Sequence changes in a minibinder directed at a DUF433 domain-containing protein

The target is a DUF433 domain-containing protein from Actinomycetes.

Target sequence: MPFVGVIEAYVLRALRDAGMTLAAIDKAAAIVRKEFDDPYALARRRIATDGVNLFVKLADESLVRAHDEQRAIPEVLRDHLRFIEWATDDTPARLHLRTFPKTADVIIDPRFGWGAPVLESTKIRVADIVGLWKTGEAMTDVADEYDLDVRVVEDIIRAATPATAAA

Starting binder sequence: SDEWKRQLLVLPENAEIIFGGPDFFVEFLEYANRNYGIDVEEFFRGKREEYRRKRAEVADDPVRAARYDDTIEAIDYVLRELARRRAQ

The predicted pose of the binder on its target:
């Protein structure tokens, strides 16, 4: 399931944002997989509970605590991991992309859009909305095409096309 | 069973949306190489050639050609970063 890899990548991103080095993450991930007896441990519900505490224990305290204003790895990790919806069998069901506002909730869900990011309310692919806007269409015309509120289109485009240009 | 790994890698244009930018995408590719055994450089060289062919097919459409150029440039960045990190 391609979604398992997306969730694993998202968990790795959360660990990087919490201040862990790639070397520390790689080592800690191997220990967590062994401890959970699961090659996909980073993409299981348990990662958001026991996994947080285990990563904190395995992290290099000096690297994390050297960052100004950042108090605790578990707070950063839990803030990221709350965007994962879990199925009853503890596998991942859906990821909400935290960079998109609640007014334009974007998800990755393997049942929709071939696993690409979609607007939760309509299941329209973000790439289709952004792609039409990139052809030169005004945001109001894009909104009319997809029967969306123009504010939703604006929020999607702003979040999906940050100010940094492709280089 | 490994098709999902290749499917994830064919979406480099979604790196900003999913991974927050190309730099973390490169870090994830190195992780995938170590943990999944995927030759990510060979994979992305193949994708670059595929997109170069597609770009040539739309040479008379500046908007579509520019989208392929952006994707090719993103792949070039990824390949340069992978090579740089391997040399360290």
């Amino acid at each position: 399931m391609p979604f398992v890899g997306v969730i694993e990548a998202y968990v790795l991103r959360a660990l990087r944002d919490a201040g862990m080095t790639l070397a520390a993450i790689d080592k800690a991930a191997a220990i967590v997989r062994k401890e959970f007896d699961d090659p996909y441990a980073l993409a299981r519900r348990r990662i958001a509970t026991d996994g947080v505490n285990l990563f904190v224990k395995l992290a290099d305290e000096s690297l994390v605590r050297a960052h100004d204003e950042q108090r605790a790895i578990p707070e950063v990790l839990r803030d990221h991991l709350r965007f994962i919806e879990w199925a009853t069998d503890d596998t991942p069901a859906r990821l909400h992309l935290r960079t998109f506002p609640k007014t334009a909730d974007v998800i990755i869900d393997p049942r929709f859009g071939w696993g690409a990011p979609v607007l939760e309310s309509t299941k329209i692919r973000v790439a289709d909305i952004v792609g039409l806007w990139k052809t030169g269409e005004a945001m109001t015309d894009v909104a009319d095409e997809y029967d969306l509120d123009v504010r939703v289109v604006e929020d999607i485009i702003r979040a999906a096309t940050p100010a940094t240009a492709a280089a | 069973s490994d098709e999902w790994k290749r499917q994830l890698l064919v979406l480099p244009e979604n790196a900003e949306i999913i991974f927050g930018g190309p730099d973390f995408f490169v870090e994830f590719l190195e992780y995938a190489n170590r943990n999944y055994g995927i030759d990510v450089e060979e994979f992305f060289r193949g994708k670059r050639e595929e997109y170069r062919r597609k770009r040539a097919e739309v040479a008379d459409d500046p908007v579509r050609a520019a989208r392929y150029d952006d994707t090719i440039e993103a792949i070039d960045y990824v390949l340069r970063e992978l090579a740089r990190r391997r040399a360290q």

All structures and outcomes here are computed, with each mutation's effect inferred from a predicted interface rather than measured.

The first round tests L9E, which likely leaves binding about the same. The starting binder has no reliably modelled position on the target, and Glu9, which replaces a hydrophobic side chain in the first helix with an acidic one, makes no consistent contact. The starting design remains the parent sequence.

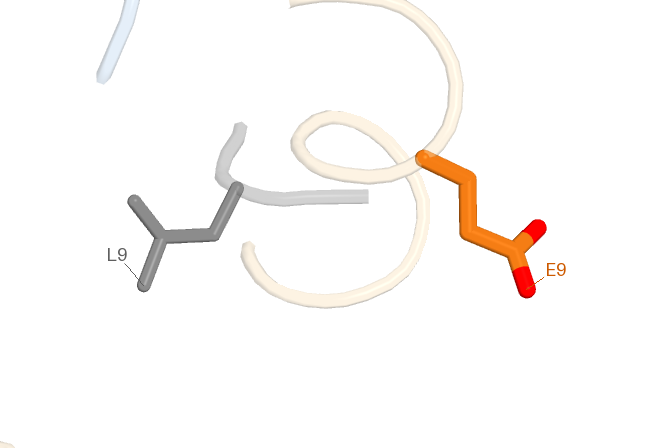
L9E, with the old binder laid onto the new pose and no target residue near enough to draw; close-ups show old side chains in gray, new ones in orange and target residues in blue. Only one of the repeated predictions is pictured each time, with dashes for its possible hydrogen bonds; the text counts only contacts that most of the models share.

Judged against the parent sequence, F24W is predicted to confer diminished binding. It enlarges an aromatic side chain in the binder's second helix, but neither version docks convincingly, so no contact can explain the decline. Phe24 is retained.

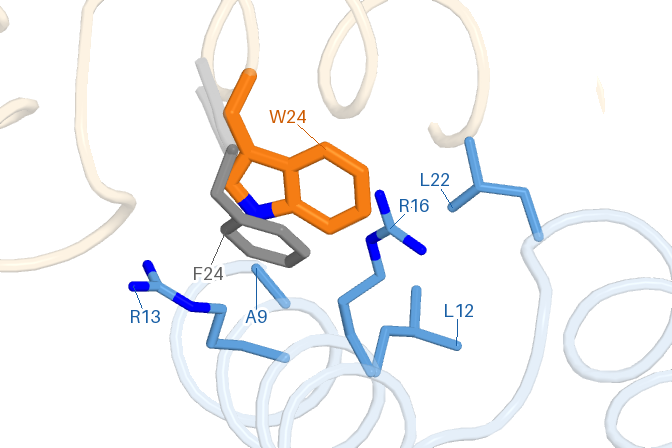
F24W beside target Ala9, Leu12, Arg13, Arg16 and Leu22.

If the binder is edited by Y36F, it is expected to bind less strongly. The mutation removes a hydroxyl from the second helix, and with it a possible hydrogen bond. Both complexes are too uncertain to show whether this is the cause, and Tyr36 stays.

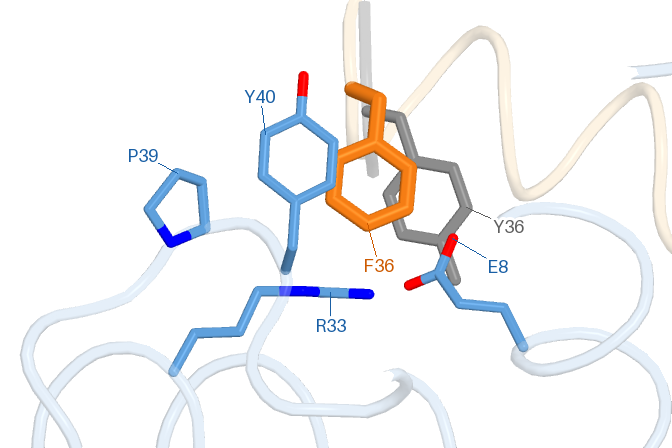
Y36F near target Glu8, Arg33, Pro39 and Tyr40, with the old binder laid onto the new pose.

V10I leaves the binder's predicted hold on the target tighter. A defined binding arrangement now emerges, with Ile10 of the first helix resting against target Met1. The extra carbon plausibly extends a hydrophobic surface far enough to meet the methionine. This variant becomes the parent sequence.

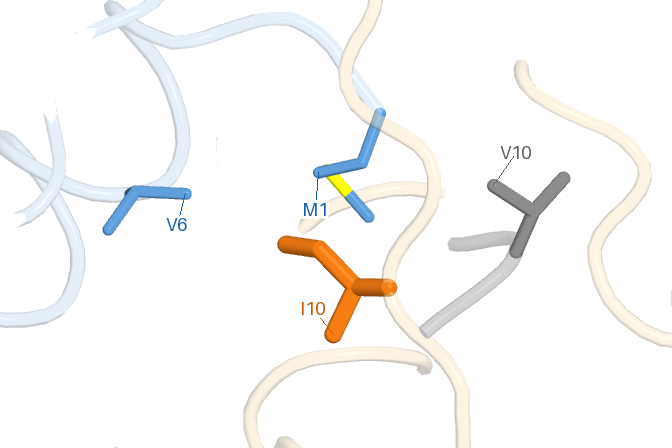
V10I with target Met1 and Val6, the old binder laid onto the new pose.

For Q7S, the likely result is worse binding. Gln7, in the first helix, hydrogen-bonds to the backbone of target Met1 and lies against Pro2, whereas serine only grazes these residues. In this arrangement the shorter side chain seems unable to span the gap, and the mutation is set aside.

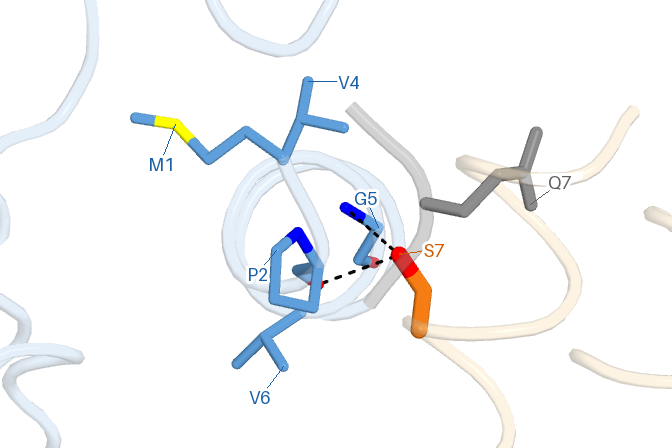
Q7S beside target Met1, Pro2, Val4, Gly5 and Val6, with the old binder laid onto the new pose.

Relative to the parent sequence, F28N greatly diminishes predicted binding. Phe28 projects from the second helix onto target Met1, Gly5, Val6 and Ala9, and with asparagine the complex is no longer well defined. A small polar amide is probably a poor cover for this nonpolar patch, so Phe28 is kept.

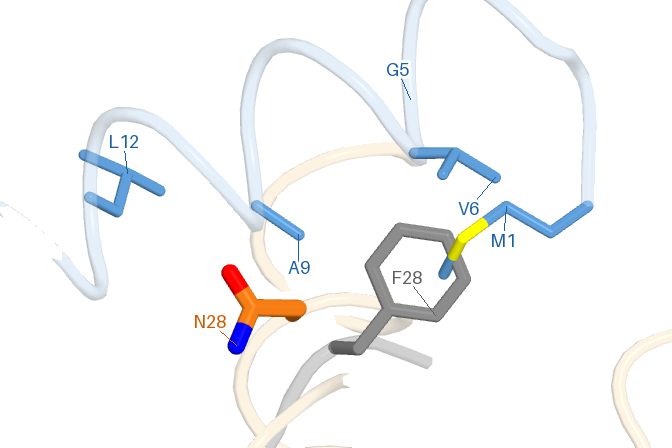
F28N with target Met1, Gly5, Val6, Ala9 and Leu12.

With I17Q, the binder is expected to bind far less strongly. Ile17, in the first helix, nestles against target Phe100, Pro117 and Val126, while the glutamine variant has no dependable placement. Burying an amide among these hydrophobic side chains would likely cost it hydrogen bonds to water without replacing them. The parent sequence is unchanged.

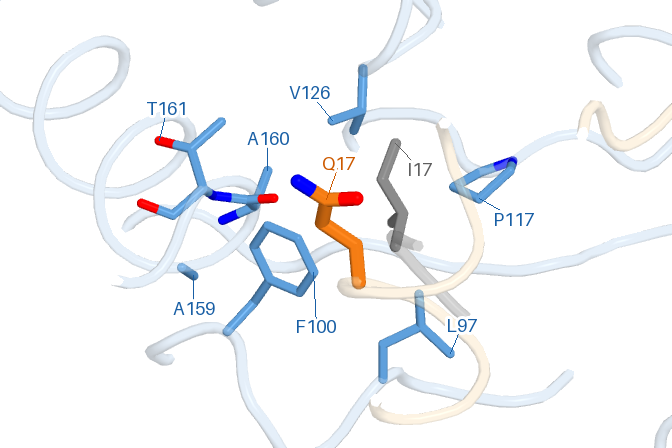
I17Q near target Leu97, Phe100, Pro117 and Val126, with the variant laid onto the earlier design's pose.

Q7S+R67I loosens the modelled hold on the target. In the parent sequence, Gln7 bonds to the target's Met1 backbone and Arg67, in the fourth helix, just brushes target Gly131; the double mutant cannot be placed with any assurance. Q7S was already unfavorable alone, so the decline cannot be pinned on R67I. Neither is adopted.

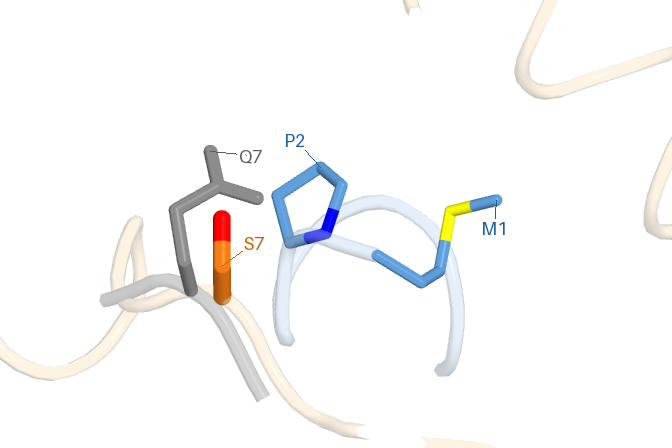
Q7S, from Q7S+R67I, with target Met1 and Pro2.

The next round, I18V, likely gives worse binding. Ile18 of the first helix touches target Ile108 and Pro117, but valine, one carbon smaller, reaches only Ile108. The binder's neighboring Ile17 also loses target Val126, although its Phe24 gains target Ala9. The hydrophobic site appears to need the fuller side chain, and Ile18 stays.

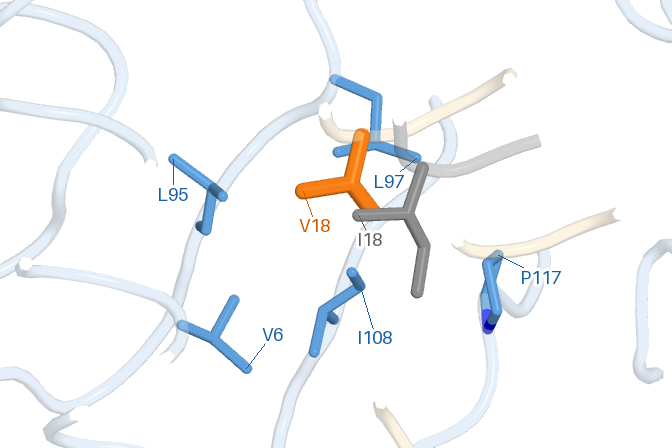
I18V among target Val6, Leu95, Leu97, Ile108 and Pro117.

Judged against the parent sequence, Q7S+A66I is predicted to improve binding. Ala66 in the fourth helix had no regular partner, whereas Ile66 lies against target Lys134 and Thr135. The binder shifts, and Ser7 hydrogen-bonds to the backbone of target Pro2 and Gly5 instead of Met1. Binder Trp4 gives up contacts with the target's Val4 backbone and Arg44 while gaining Gly5 and a hydrogen bond to Glu8. Binder Ile10 gains target Gly115, and binder Glu3 leaves target Arg111.

Because Q7S alone was unfavorable on the same parent sequence, A66I makes the difference, perhaps by supplying a nonpolar foothold that supports a pose suited to serine. A66I is not tested alone, so whether Ser7 helps is unknown. Both mutations are carried forward.

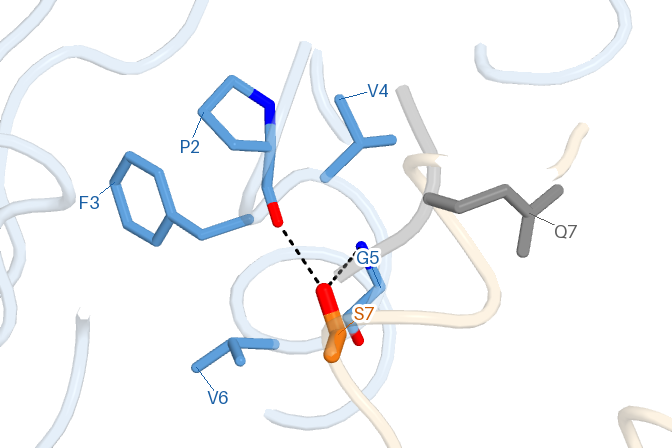
Q7S, from Q7S+A66I, beside target Pro2, Phe3, Val4, Gly5 and Val6, with the old binder laid onto the new pose.

If the binder is edited by N35H, it should bind much less strongly in the model. Asn35 of the second helix hydrogen-bonds to both Asp26 and Arg33 of the target, as an amide can through its donor and acceptor groups. The bulkier histidine makes neither bond and scarcely meets Arg33, suggesting that it cannot match this geometry. Binder Trp4 also rearranges, and Ser7 loses its bond to target Pro2. Asn35 is retained.

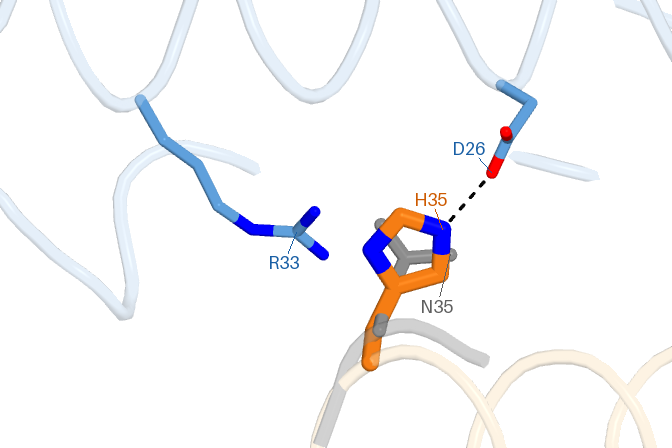
N35H with target Asp26 and Arg33.

W4L+F28A leaves the predicted hold far looser. Trp4, in the first helix, had covered target Val4, Gly5 and Tyr40 and hydrogen-bonded to Glu8, while Phe28 had covered target Ala9 and Leu12. With both rings gone, no credible docking remains. The loss fits the earlier sensitivity of position 28, but the two effects cannot be separated, and both mutations are dropped.

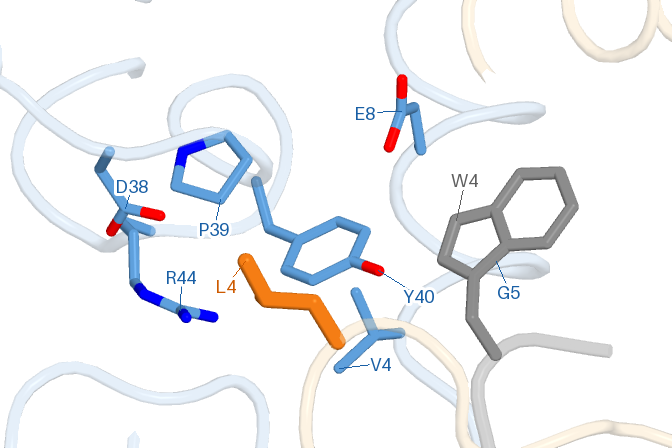
W4L, from W4L+F28A, near target Val4, Gly5, Glu8 and Tyr40, with the variant laid onto the earlier design's pose.

For A74L, the prediction is worse binding. Neither side chain at this fourth-helix position engages the target consistently, yet binder Trp4 loses its contacts with target Val4, Gly5 and Glu8. The effect is presumably indirect, and the contacts do not reveal its route. Ala74 stays.

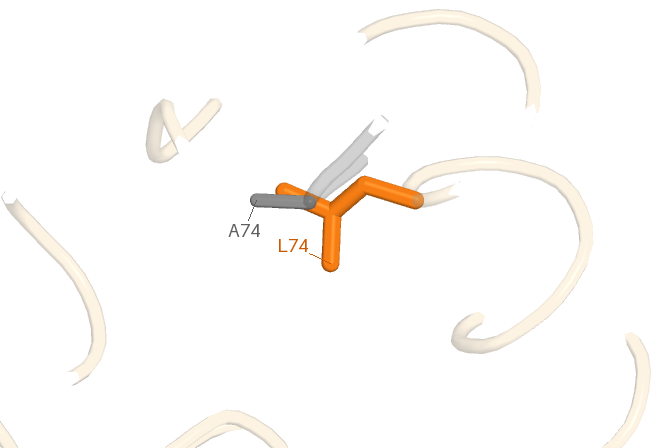
A74L, with no target residue close enough to draw.

Compared with the parent sequence, F19V confers improved predicted binding. Phe19, in the first helix, lies against target Ala9 and Arg13 and hydrogen-bonds to Arg13 through its backbone. Valine keeps that bond and the Ala9 contact, giving up the packing on Arg13, while binder Ile17 gains target Leu97. The smaller side chain may let this helix seat more closely. F19V joins the parent sequence.

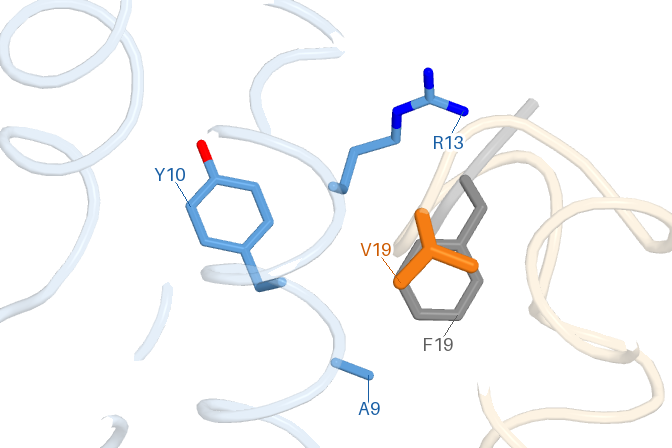
F19V beside target Ala9, Tyr10 and Arg13.

With F28M, the binder is expected to bind far less strongly. Phe28 now rests on target Glu8, Ala9 and Leu12, and methionine leaves the binder's position unresolved. Since methionine is itself nonpolar, hydrophobicity alone seems insufficient. Together with the asparagine and alanine variants, this suggests a need for the broad, rigid ring, which is kept.

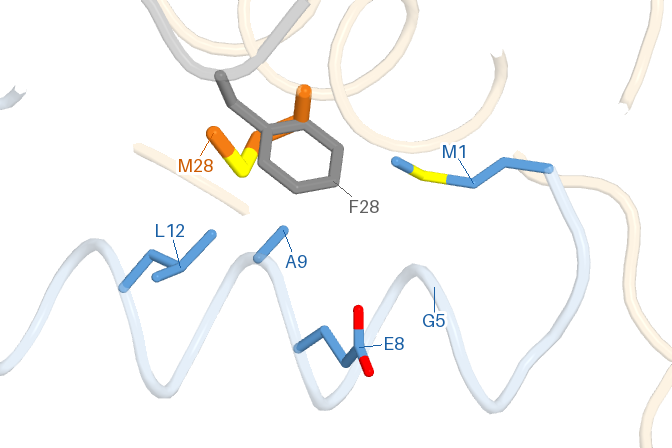
F28M with target Met1, Gly5, Glu8, Ala9 and Leu12.

A32V leaves the modelled hold much looser. Ala32, in the second helix, has no lasting target contact, and valine adds only a glancing one with target Met1. Meanwhile binder Trp4 loses target Gly5 and Glu8, and binder Ser7 loses its bond to the Gly5 backbone. A branched side chain may crowd the binder's helices and displace these residues. The mutation is discarded.

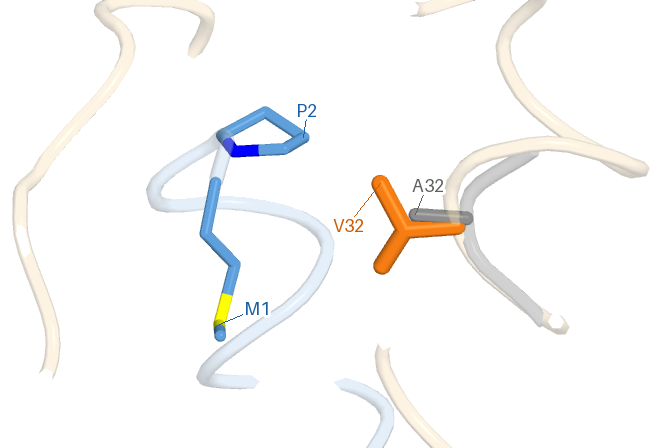
A32V near target Met1 and Pro2, with the old binder laid onto the new pose.

P12A likely gives better binding. Neither residue at this first-helix position holds a contact with the target, but adjacent binder Leu11 gains target Ala9, while binder Trp4 loses its hydrogen bond to target Glu8. Proline lacks the backbone amide hydrogen that helices use, so alanine may allow a more regular helix that presents Leu11 better. The mutation is kept.

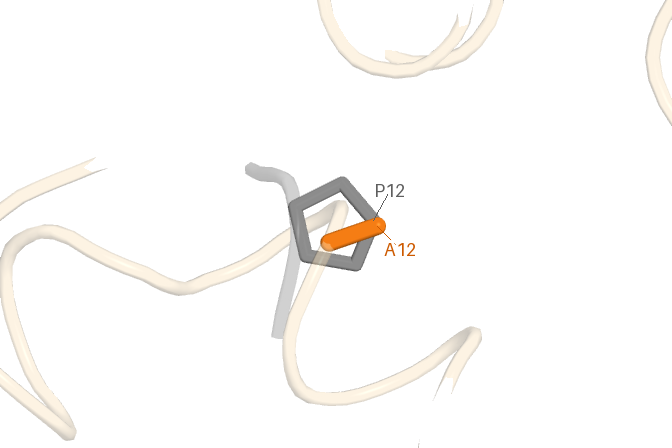
P12A, with no target residue close enough to draw.

The best design overall thus carries Q7S+V10I+P12A+F19V+A66I. It is predicted to bind far better than the starting design, through a confidently modelled interface.

Final binder sequence: SDEWKRSLLILAENAEIIVGGPDFFVEFLEYANRNYGIDVEEFFRGKREEYRRKRAEVADDPVRAIRYDDTIEAIDYVLRELARRRAQ

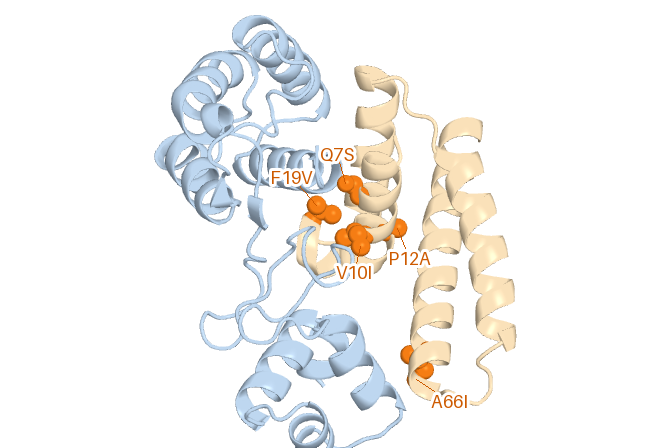
The final complex, with the target in pale blue, the binder in pale orange and side chains that differ from the start as orange spheres.

The predictions favor a binder that covers the target's nonpolar surfaces with closely fitted side chains. Binder Ile17 and Ile18 occupy the site formed by target Leu97, Phe100, Ile108 and Pro117. Along the target's N-terminal helix, binder Ile10 and Leu11 meet Val6, a compact Val19 meets Ala9, and the aromatic Phe28 covers Glu8 and Ala9. Binder Trp4 and Phe24 add rings against target Tyr40 and Leu12, respectively, and Ile66 provides a hydrophobic contact at target Lys134 and Thr135.

Among the polar contacts, the clearest preference is for binder Asn35, which bridges target Asp26 and Arg33. Binder Ser7 bonds to the target's Gly5 backbone but is favored only alongside Ile66, and binder Tyr36 bonds to target Glu8 and the Pro39 backbone. Salt bridges from binder Glu27, Arg34, Arg67 and Asp70 to target Arg16, Asp26, Asp128 and Lys134, respectively, appear in the final model, though none is tested on its own.

The predictions disfavor a polar residue at binder position 17, a shorter one at 18, loss of the ring at 28, histidine at 35 and proline at 12. They also argue against added bulk at 32 and 74, where alanine is preferred even without a consistent contact with the target.